# Side-chain replacements in a minibinder against the molybdopterin synthase sulfur carrier subunit

Target, the molybdopterin synthase sulfur carrier subunit: MTIELRFFASVREQLGVAEERAEVPADVRTVGELRHWLIQRGGPWAEALAEGRALRMAVDHAVARPDTAIADGCEVAFFPPVTGG

Starting minibinder: MDPFLEEMAKNPKIKPFIEILLYYFERGIYDLVEELLDFFVEEAKGDPELNRDFLRLRAFFKEKIREEKARQ

Co-folded model of the target and the binder:
Amino acid sequence: MTIELRFFASVREQLGVAEERAEVPADVRTVGELRHWLIQRGGPWAEALAEGRALRMAVDHAVARPDTAIADGCEVAFFPPVTGG
Amino acid sequence: MDPFLEEMAKNPKIKPFIEILLYYFERGIYDLVEELLDFFVEEAKGDPELNRDFLRLRAFFKEKIREEKARQ
Repeated sequence: MTIELRFFASVREQLGVAEERAEVPADVRTVGELRHWLIQRGGPWAEALAEGRALRMAVDHAVARPDTAIADGCEVAFFPPVTGG
Repeated sequence: MDPFLEEMAKNPKIKPFIEILLYYFERGIYDLVEELLDFFVEEAKGDPELNRDFLRLRAFFKEKIREEKARQ
């Protein structure tokens, strides 16, 4: 399936890309699984998206959780939390 | 960019989040803009000055969304 990836703020800076149209295996079904799949690319992907990092995600028109479903043609965005507290 | 946003963007802790908000606002995805602002306000509660700035951003975008919907 095709997913529109979007990266903002420090995530965009660490990866060096703002967006990517990715071909994702059909057995990757949630945002959390998508994050893990991207980590497998290694290098800056494994560092920027590392499981221990606090990241925020959105799918299409809503803030997402790790268990939020993804579908063909959807947009998934990754960005950092506000660091105020 | 609106002078209010230009002034708010001088704070490096706020600027990246203005960029996110504008990205979705310019695409007409207003429900997400409002949801993100509520989320950012909550995340900023540990820093009163930052929280106040995100509250001001939320008021600003709520009004801009209202104006844009009235134009359409």

All structures and binding effects described here were computed, and none was measured.

## 1. p.Glu43Lys

Glu43, in binder helix 3, formed a salt bridge with target Arg56, lay against Pro81 and hydrogen-bonded to the Val82 backbone. Replacing it with lysine was predicted to be severely damaging. Those interactions disappeared, and the new positive charge sat near Arg56, probably turning attraction into repulsion. Binder Leu50 also lost touch with target Val82.

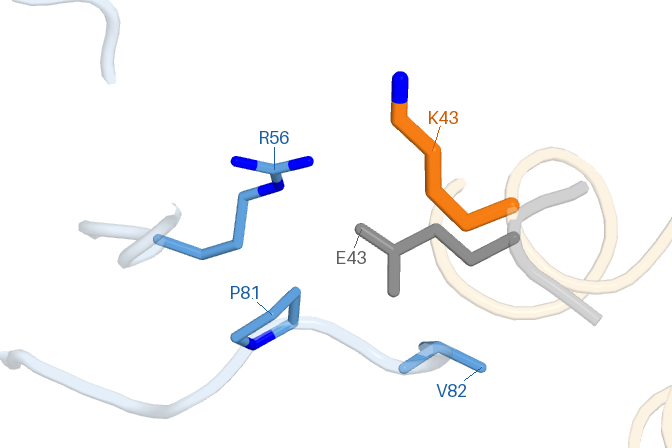
The p.Glu43Lys replacement beside target Arg56, Pro81 and Val82, with the old side chain in gray, the new one in orange and target residues in blue. In every panel, a dashed line is a polar contact in that particular model; the discussion ignores those that don't recur across predictions.

## 2. p.Phe40Ile

Also in helix 3, binder Phe40 rested on target Phe79 and Val82. Predicted affinity was much lower with isoleucine. Ile40 reached only Val82, while binder Tyr23 lost its hydrogen bond to target Glu75 and binder Leu50 came off Val82. Isoleucine is hydrophobic too, but seems too short to span the patch that the ring covered.

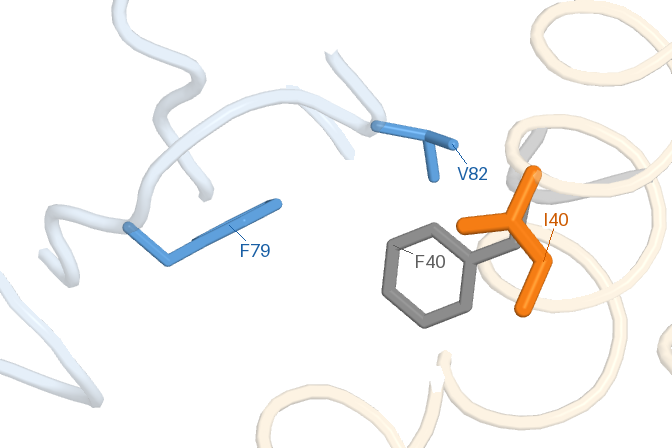
Binder p.Phe40Ile with target Phe79 and Val82.

## 3. p.Phe17Arg

From helix 2, binder Phe17 covered target Pro80, Pro81 and Val82, a nonpolar stretch of loop. Arginine here was predicted to be highly damaging. The mutant could not be placed on the target with confidence, so its contacts are unknown. Burying a charge against such a surface would plausibly be costly.

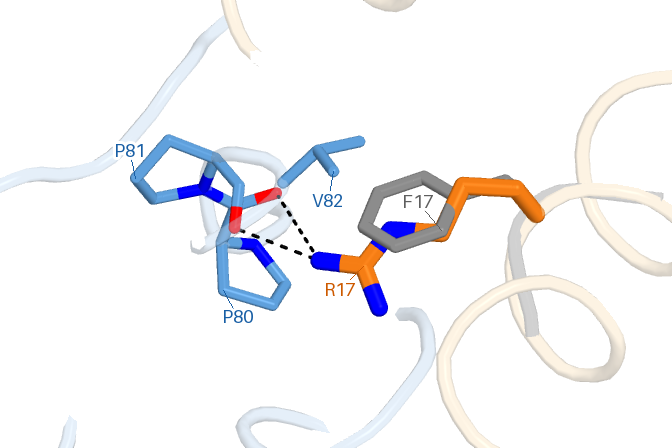
Binder p.Phe17Arg with target Pro80, Pro81 and Val82.

## 4. p.Pro16Ile

Binder Pro16, in helix 2, touched target Ala9. The isoleucine mutant had lower predicted affinity than the parent sequence. Ile16 still touched Ala9, so the contacts do not explain the drop. Proline's constrained backbone may help shape this end of the helix.

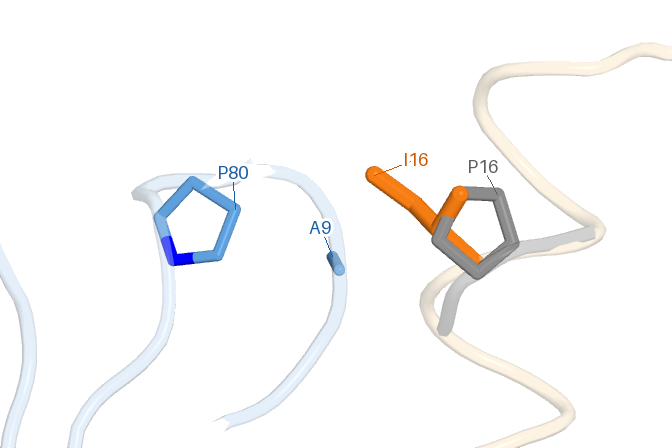
Binder p.Pro16Ile with target Ala9 and Pro80.

## 5. p.Phe17His

This mutant put histidine in place of the binder phenylalanine lying over target Pro80, Pro81 and Val82. It was predicted to be damaging. His17 kept only Val82, and the contacts of binder Pro16 with target Ala9 and binder Tyr23 with target Glu75 were lost. A smaller, more polar ring is probably a poorer partner for the prolines.

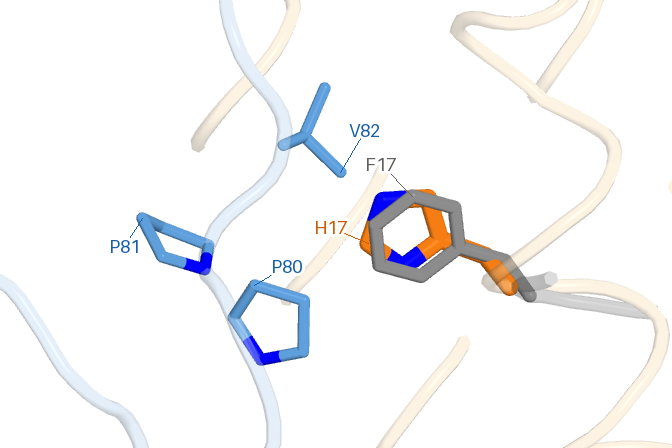
Binder p.Phe17His with target Pro80, Pro81 and Val82.

## 6. p.Gly46Leu

Gly46 sat in a binder loop and had no consistent contact with the target. Leucine was predicted to be tolerated, with about the same affinity, and the parent sequence was kept. Leu46 found no lasting partner either, so its extra hydrophobic surface apparently went unused.

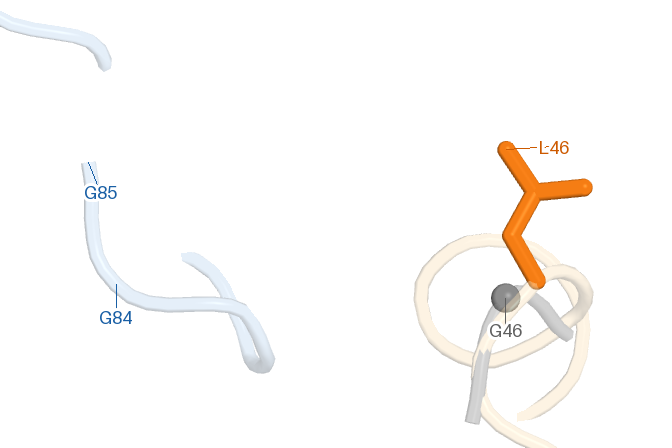
Binder p.Gly46Leu with target Gly84 and Gly85.

## 7. p.Phe17Ala

Here alanine removed the binder ring that covered target Pro80, Pro81 and Val82. Predicted affinity fell. Ala17 only grazed Val82, binder Leu50 lost that same valine, and binder Tyr23 lost its hydrogen bond to target Glu75. Since alanine adds no polarity, the result suggests that the ring's bulk itself contributed.

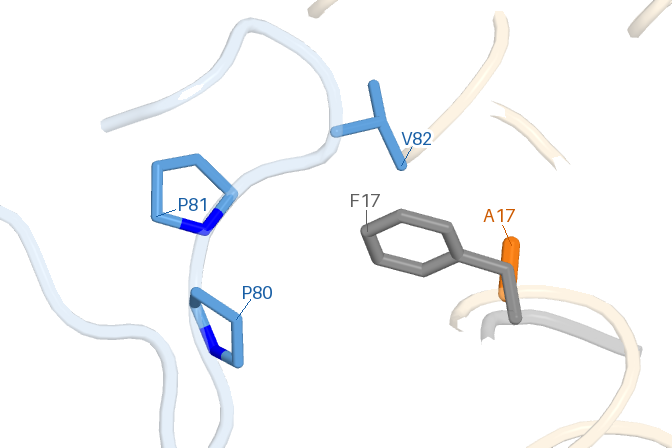
Binder p.Phe17Ala with target Pro80, Pro81 and Val82.

## 8. p.Leu50Ile

Leu50, in binder helix 4, leaned on target Val82. Its isomer isoleucine left predicted affinity essentially unchanged and was not carried forward. Ile50 made only a glancing contact with the valine. This contact may be a minor one, since binder Phe17, Phe40 and Phe54 also surrounded Val82.

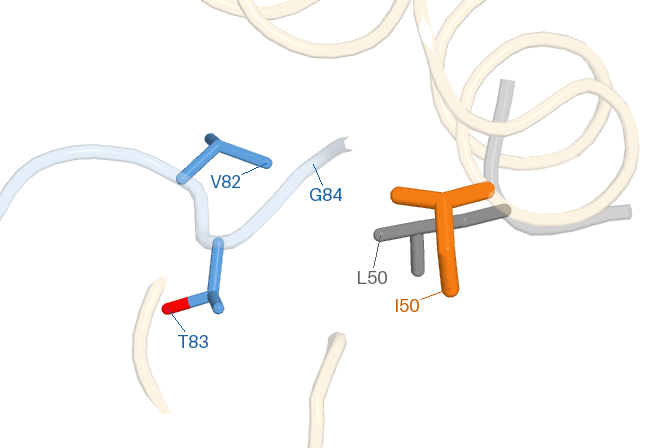
Binder p.Leu50Ile with target Val82, Thr83 and Gly84.

## 9. p.Glu35Gln

Binder Glu35, in helix 3, lay against target Val63 and hydrogen-bonded to its backbone. Glutamine was predicted to be advantageous, and this mutant became the parent sequence. Gln35 kept a backbone hydrogen bond, though it no longer nestled against the valine. Glu35 had no salt bridge to the target, so a neutral amide may do the same job with a smaller penalty for shedding water. It can also donate hydrogen bonds, which a carboxylate cannot.

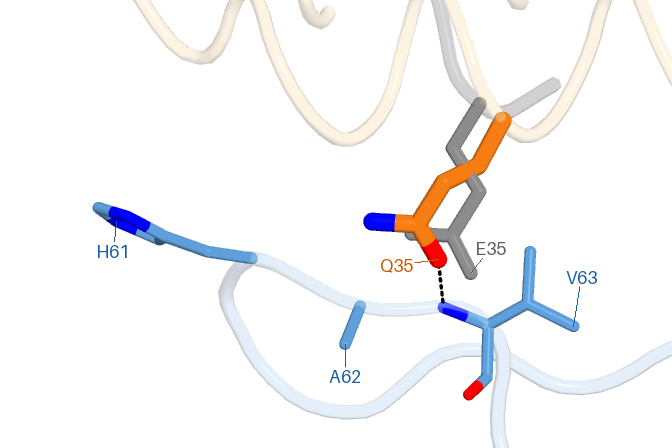
Binder p.Glu35Gln with target His61, Ala62 and Val63.

## 10. p.Glu43Phe

In the Gln35 background, phenylalanine replaced binder Glu43, the partner of target Arg56, Pro81 and the Val82 backbone. Predicted affinity dropped sharply. Phe43 settled against target Val82 and Thr83, but made neither the salt bridge nor the hydrogen bond, and binder Phe17, Tyr23 and Leu32 each gave up some contact. Taken with the lysine mutant, this suggests that the carboxylate matters and that nonpolar contact cannot substitute for it.

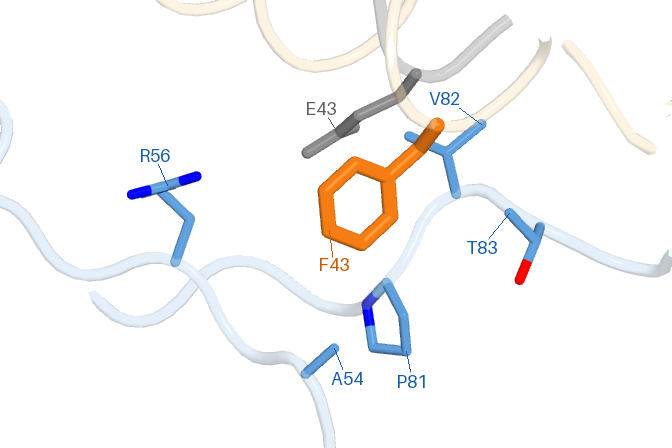
Binder p.Glu43Phe with target Ala54, Arg56, Pro81, Val82 and Thr83.

## 11. p.Tyr23Met

Binder Tyr23, in helix 2, lay across target Arg6, Phe8 and Glu75 and hydrogen-bonded to the arginine and the glutamate. The methionine replacement was predicted to be damaging. Met23 touched only Phe8, and neighboring binder Tyr24 lost its own contact with that ring. Binder Arg27 formed a salt bridge with Glu75 but also came near the like-charged Arg6. Thinner coverage of Phe8 may have contributed to the decline.

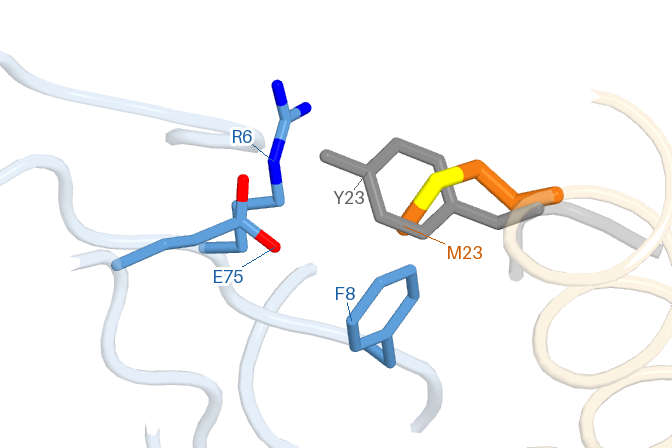
Binder p.Tyr23Met with target Arg6, Phe8 and Glu75.

## 12. p.Phe17Tyr

This replacement added a hydroxyl to the binder ring over target Pro80, Pro81 and Val82. It was predicted to be tolerated, and the parent sequence stayed as it was. Tyr17 rested on Pro81 and Val82 and hydrogen-bonded to the backbone of both prolines. Unlike arginine, histidine and alanine, it preserved the six-membered aromatic ring, which is probably what the site needs. The new hydrogen bonds brought no evident net gain.

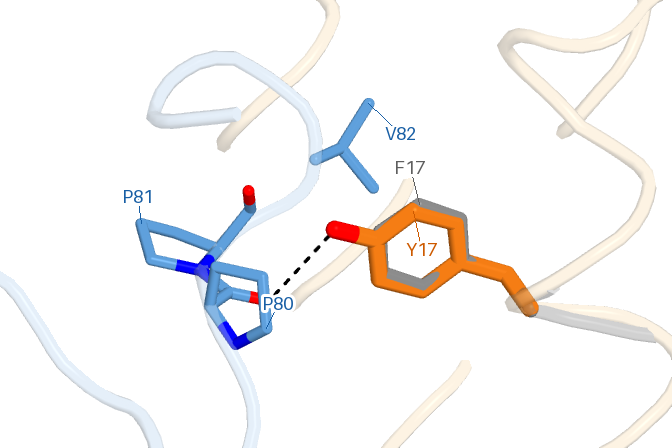
Binder p.Phe17Tyr with target Pro80, Pro81 and Val82.

## 13. p.Ile20Tyr

Ile20, in binder helix 2, sat against target Phe8 and Phe79. With tyrosine there, predicted affinity was far lower. Tyr20 touched the same rings, but its surroundings shifted: binder Phe17 lost target Pro81, binder Leu32 lost target Ala58, and binder Tyr23 lost its hydrogen bond to target Glu75. Binder Tyr24 picked up target His61 and Glu75, and binder Phe39 reached Phe79. The larger side chain likely crowded an already well-filled spot.

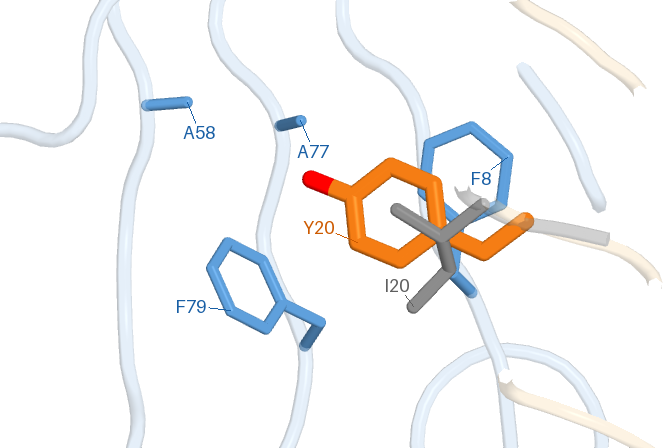
Binder p.Ile20Tyr with target Phe8, Ala58, Ala77 and Phe79.

## 14. p.Leu32Ser

Binder Leu32, in helix 3, covered target Ala58, His61, Ala62 and Val63. Serine was predicted to be very damaging. Ser32 touched only His61, hydrogen-bonding to its backbone. Binder Leu36 lost target Phe79 and binder Pro16 lost target Ala9, although binder Tyr24 again gained His61 and Glu75. A small polar residue probably left this largely nonpolar patch underfilled.

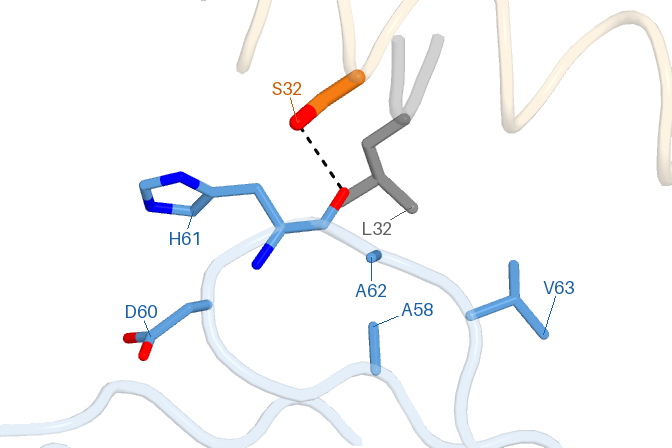
Binder p.Leu32Ser with target Ala58, Asp60, His61, Ala62 and Val63.

## 15. p.Tyr23Asn

Asparagine took the place of binder Tyr23, which contacted target Arg6, Phe8 and Glu75. Predicted affinity hardly moved, and the replacement was not kept. Like methionine, Asn23 touched only Phe8, while binder Arg27 paired with Glu75 close to Arg6. This time binder Tyr24 stayed on Phe8, but binder Phe17 lost target Pro80. The contacts do not clearly explain why asparagine fared better than methionine.

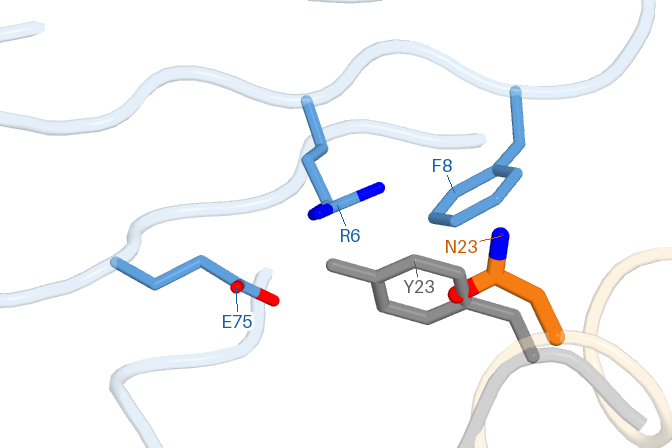
Binder p.Tyr23Asn with target Arg6, Phe8 and Glu75.

## 16. p.Tyr23Phe

This mutant removed just the hydroxyl through which binder Tyr23 hydrogen-bonded to target Arg6 and Glu75. The change was predicted to be tolerated but no advance, so tyrosine remained. Phe23 still lay on target Arg6 and Phe8, and binder Arg27 once more bridged to Glu75 near Arg6. The tyrosine's hydrogen bonds therefore appear dispensable, perhaps partly because Arg27 can take over Glu75.

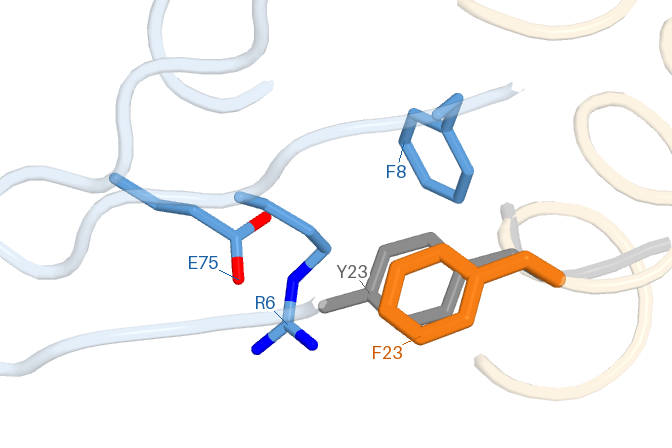
Binder p.Tyr23Phe with target Arg6, Phe8 and Glu75.

## 17. p.Leu32Phe

Phenylalanine replaced the binder leucine that covered target Ala58, His61, Ala62 and Val63. Predicted affinity was higher, and the mutant became the parent sequence. Phe32 lay on Ala58, His61 and Ala62, while binder Tyr24 gained His61 and took over the Glu75 hydrogen bond from Tyr23. Tyr24 made the same new contacts in the p.Ile20Tyr and p.Leu32Ser mutants, so they alone cannot account for the gain. More likely, the broad ring better filled the space left by the small target alanines.

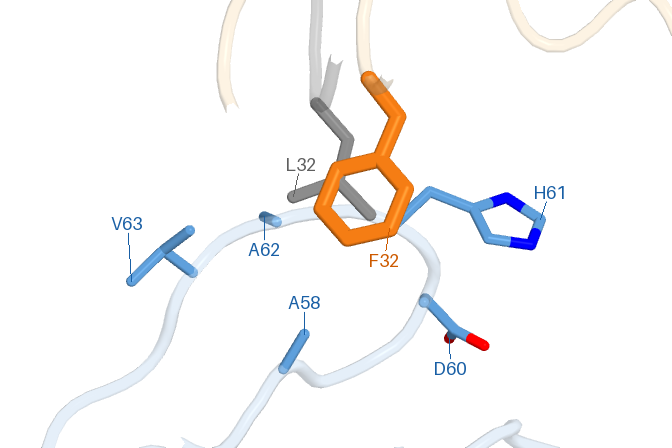
Binder p.Leu32Phe with target Ala58, Asp60, His61, Ala62 and Val63.

## What the predictions favor for this target

The best design was p.Leu32Phe/p.Glu35Gln, with a confidently modelled interface and much higher predicted affinity than the starting minibinder.

Final sequence: MDPFLEEMAKNPKIKPFIEILLYYFERGIYDFVEQLLDFFVEEAKGDPELNRDFLRLRAFFKEKIREEKARQ

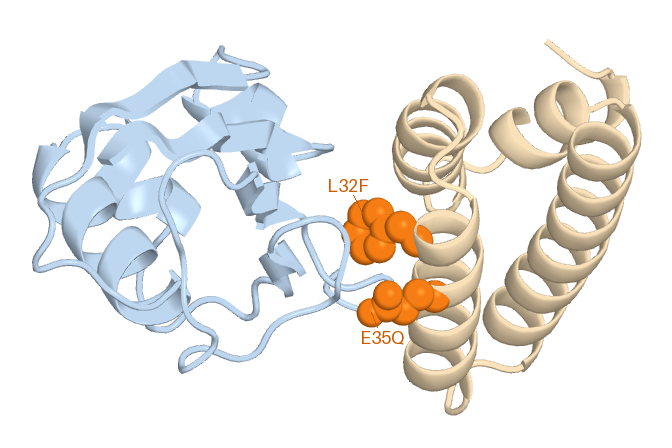
The final complex, with the target in pale blue, the binder in pale orange and the side chains that differ from the start as orange spheres.

The predictions favor a well-fitted hydrophobic center. Binder position 17 wants phenylalanine or tyrosine over the target's Pro80–Val82 loop, and position 40 a ring that reaches both target Phe79 and Val82. Size has to match the site: binder position 20, against target Phe8 and Phe79, preferred isoleucine to tyrosine, whereas position 32, over target Ala58, His61 and Ala62, preferred phenylalanine to leucine.

Among the polar contacts, the predictions favor glutamate at binder position 43, facing target Arg56 and the Val82 backbone, and neutral glutamine at position 35, beside the target Val63 backbone. Binder Pro16 is also worth keeping. There was more freedom at binder positions 46 and 50, and at 23, which accepted phenylalanine and asparagine, though not methionine.

The replacements predicted to cost the most were lysine or phenylalanine at binder position 43, arginine at 17, tyrosine at 20 and smaller side chains at 32 or 40. A new hydrogen bond, as at Tyr17 or Ser32, was not enough on its own to raise predicted affinity.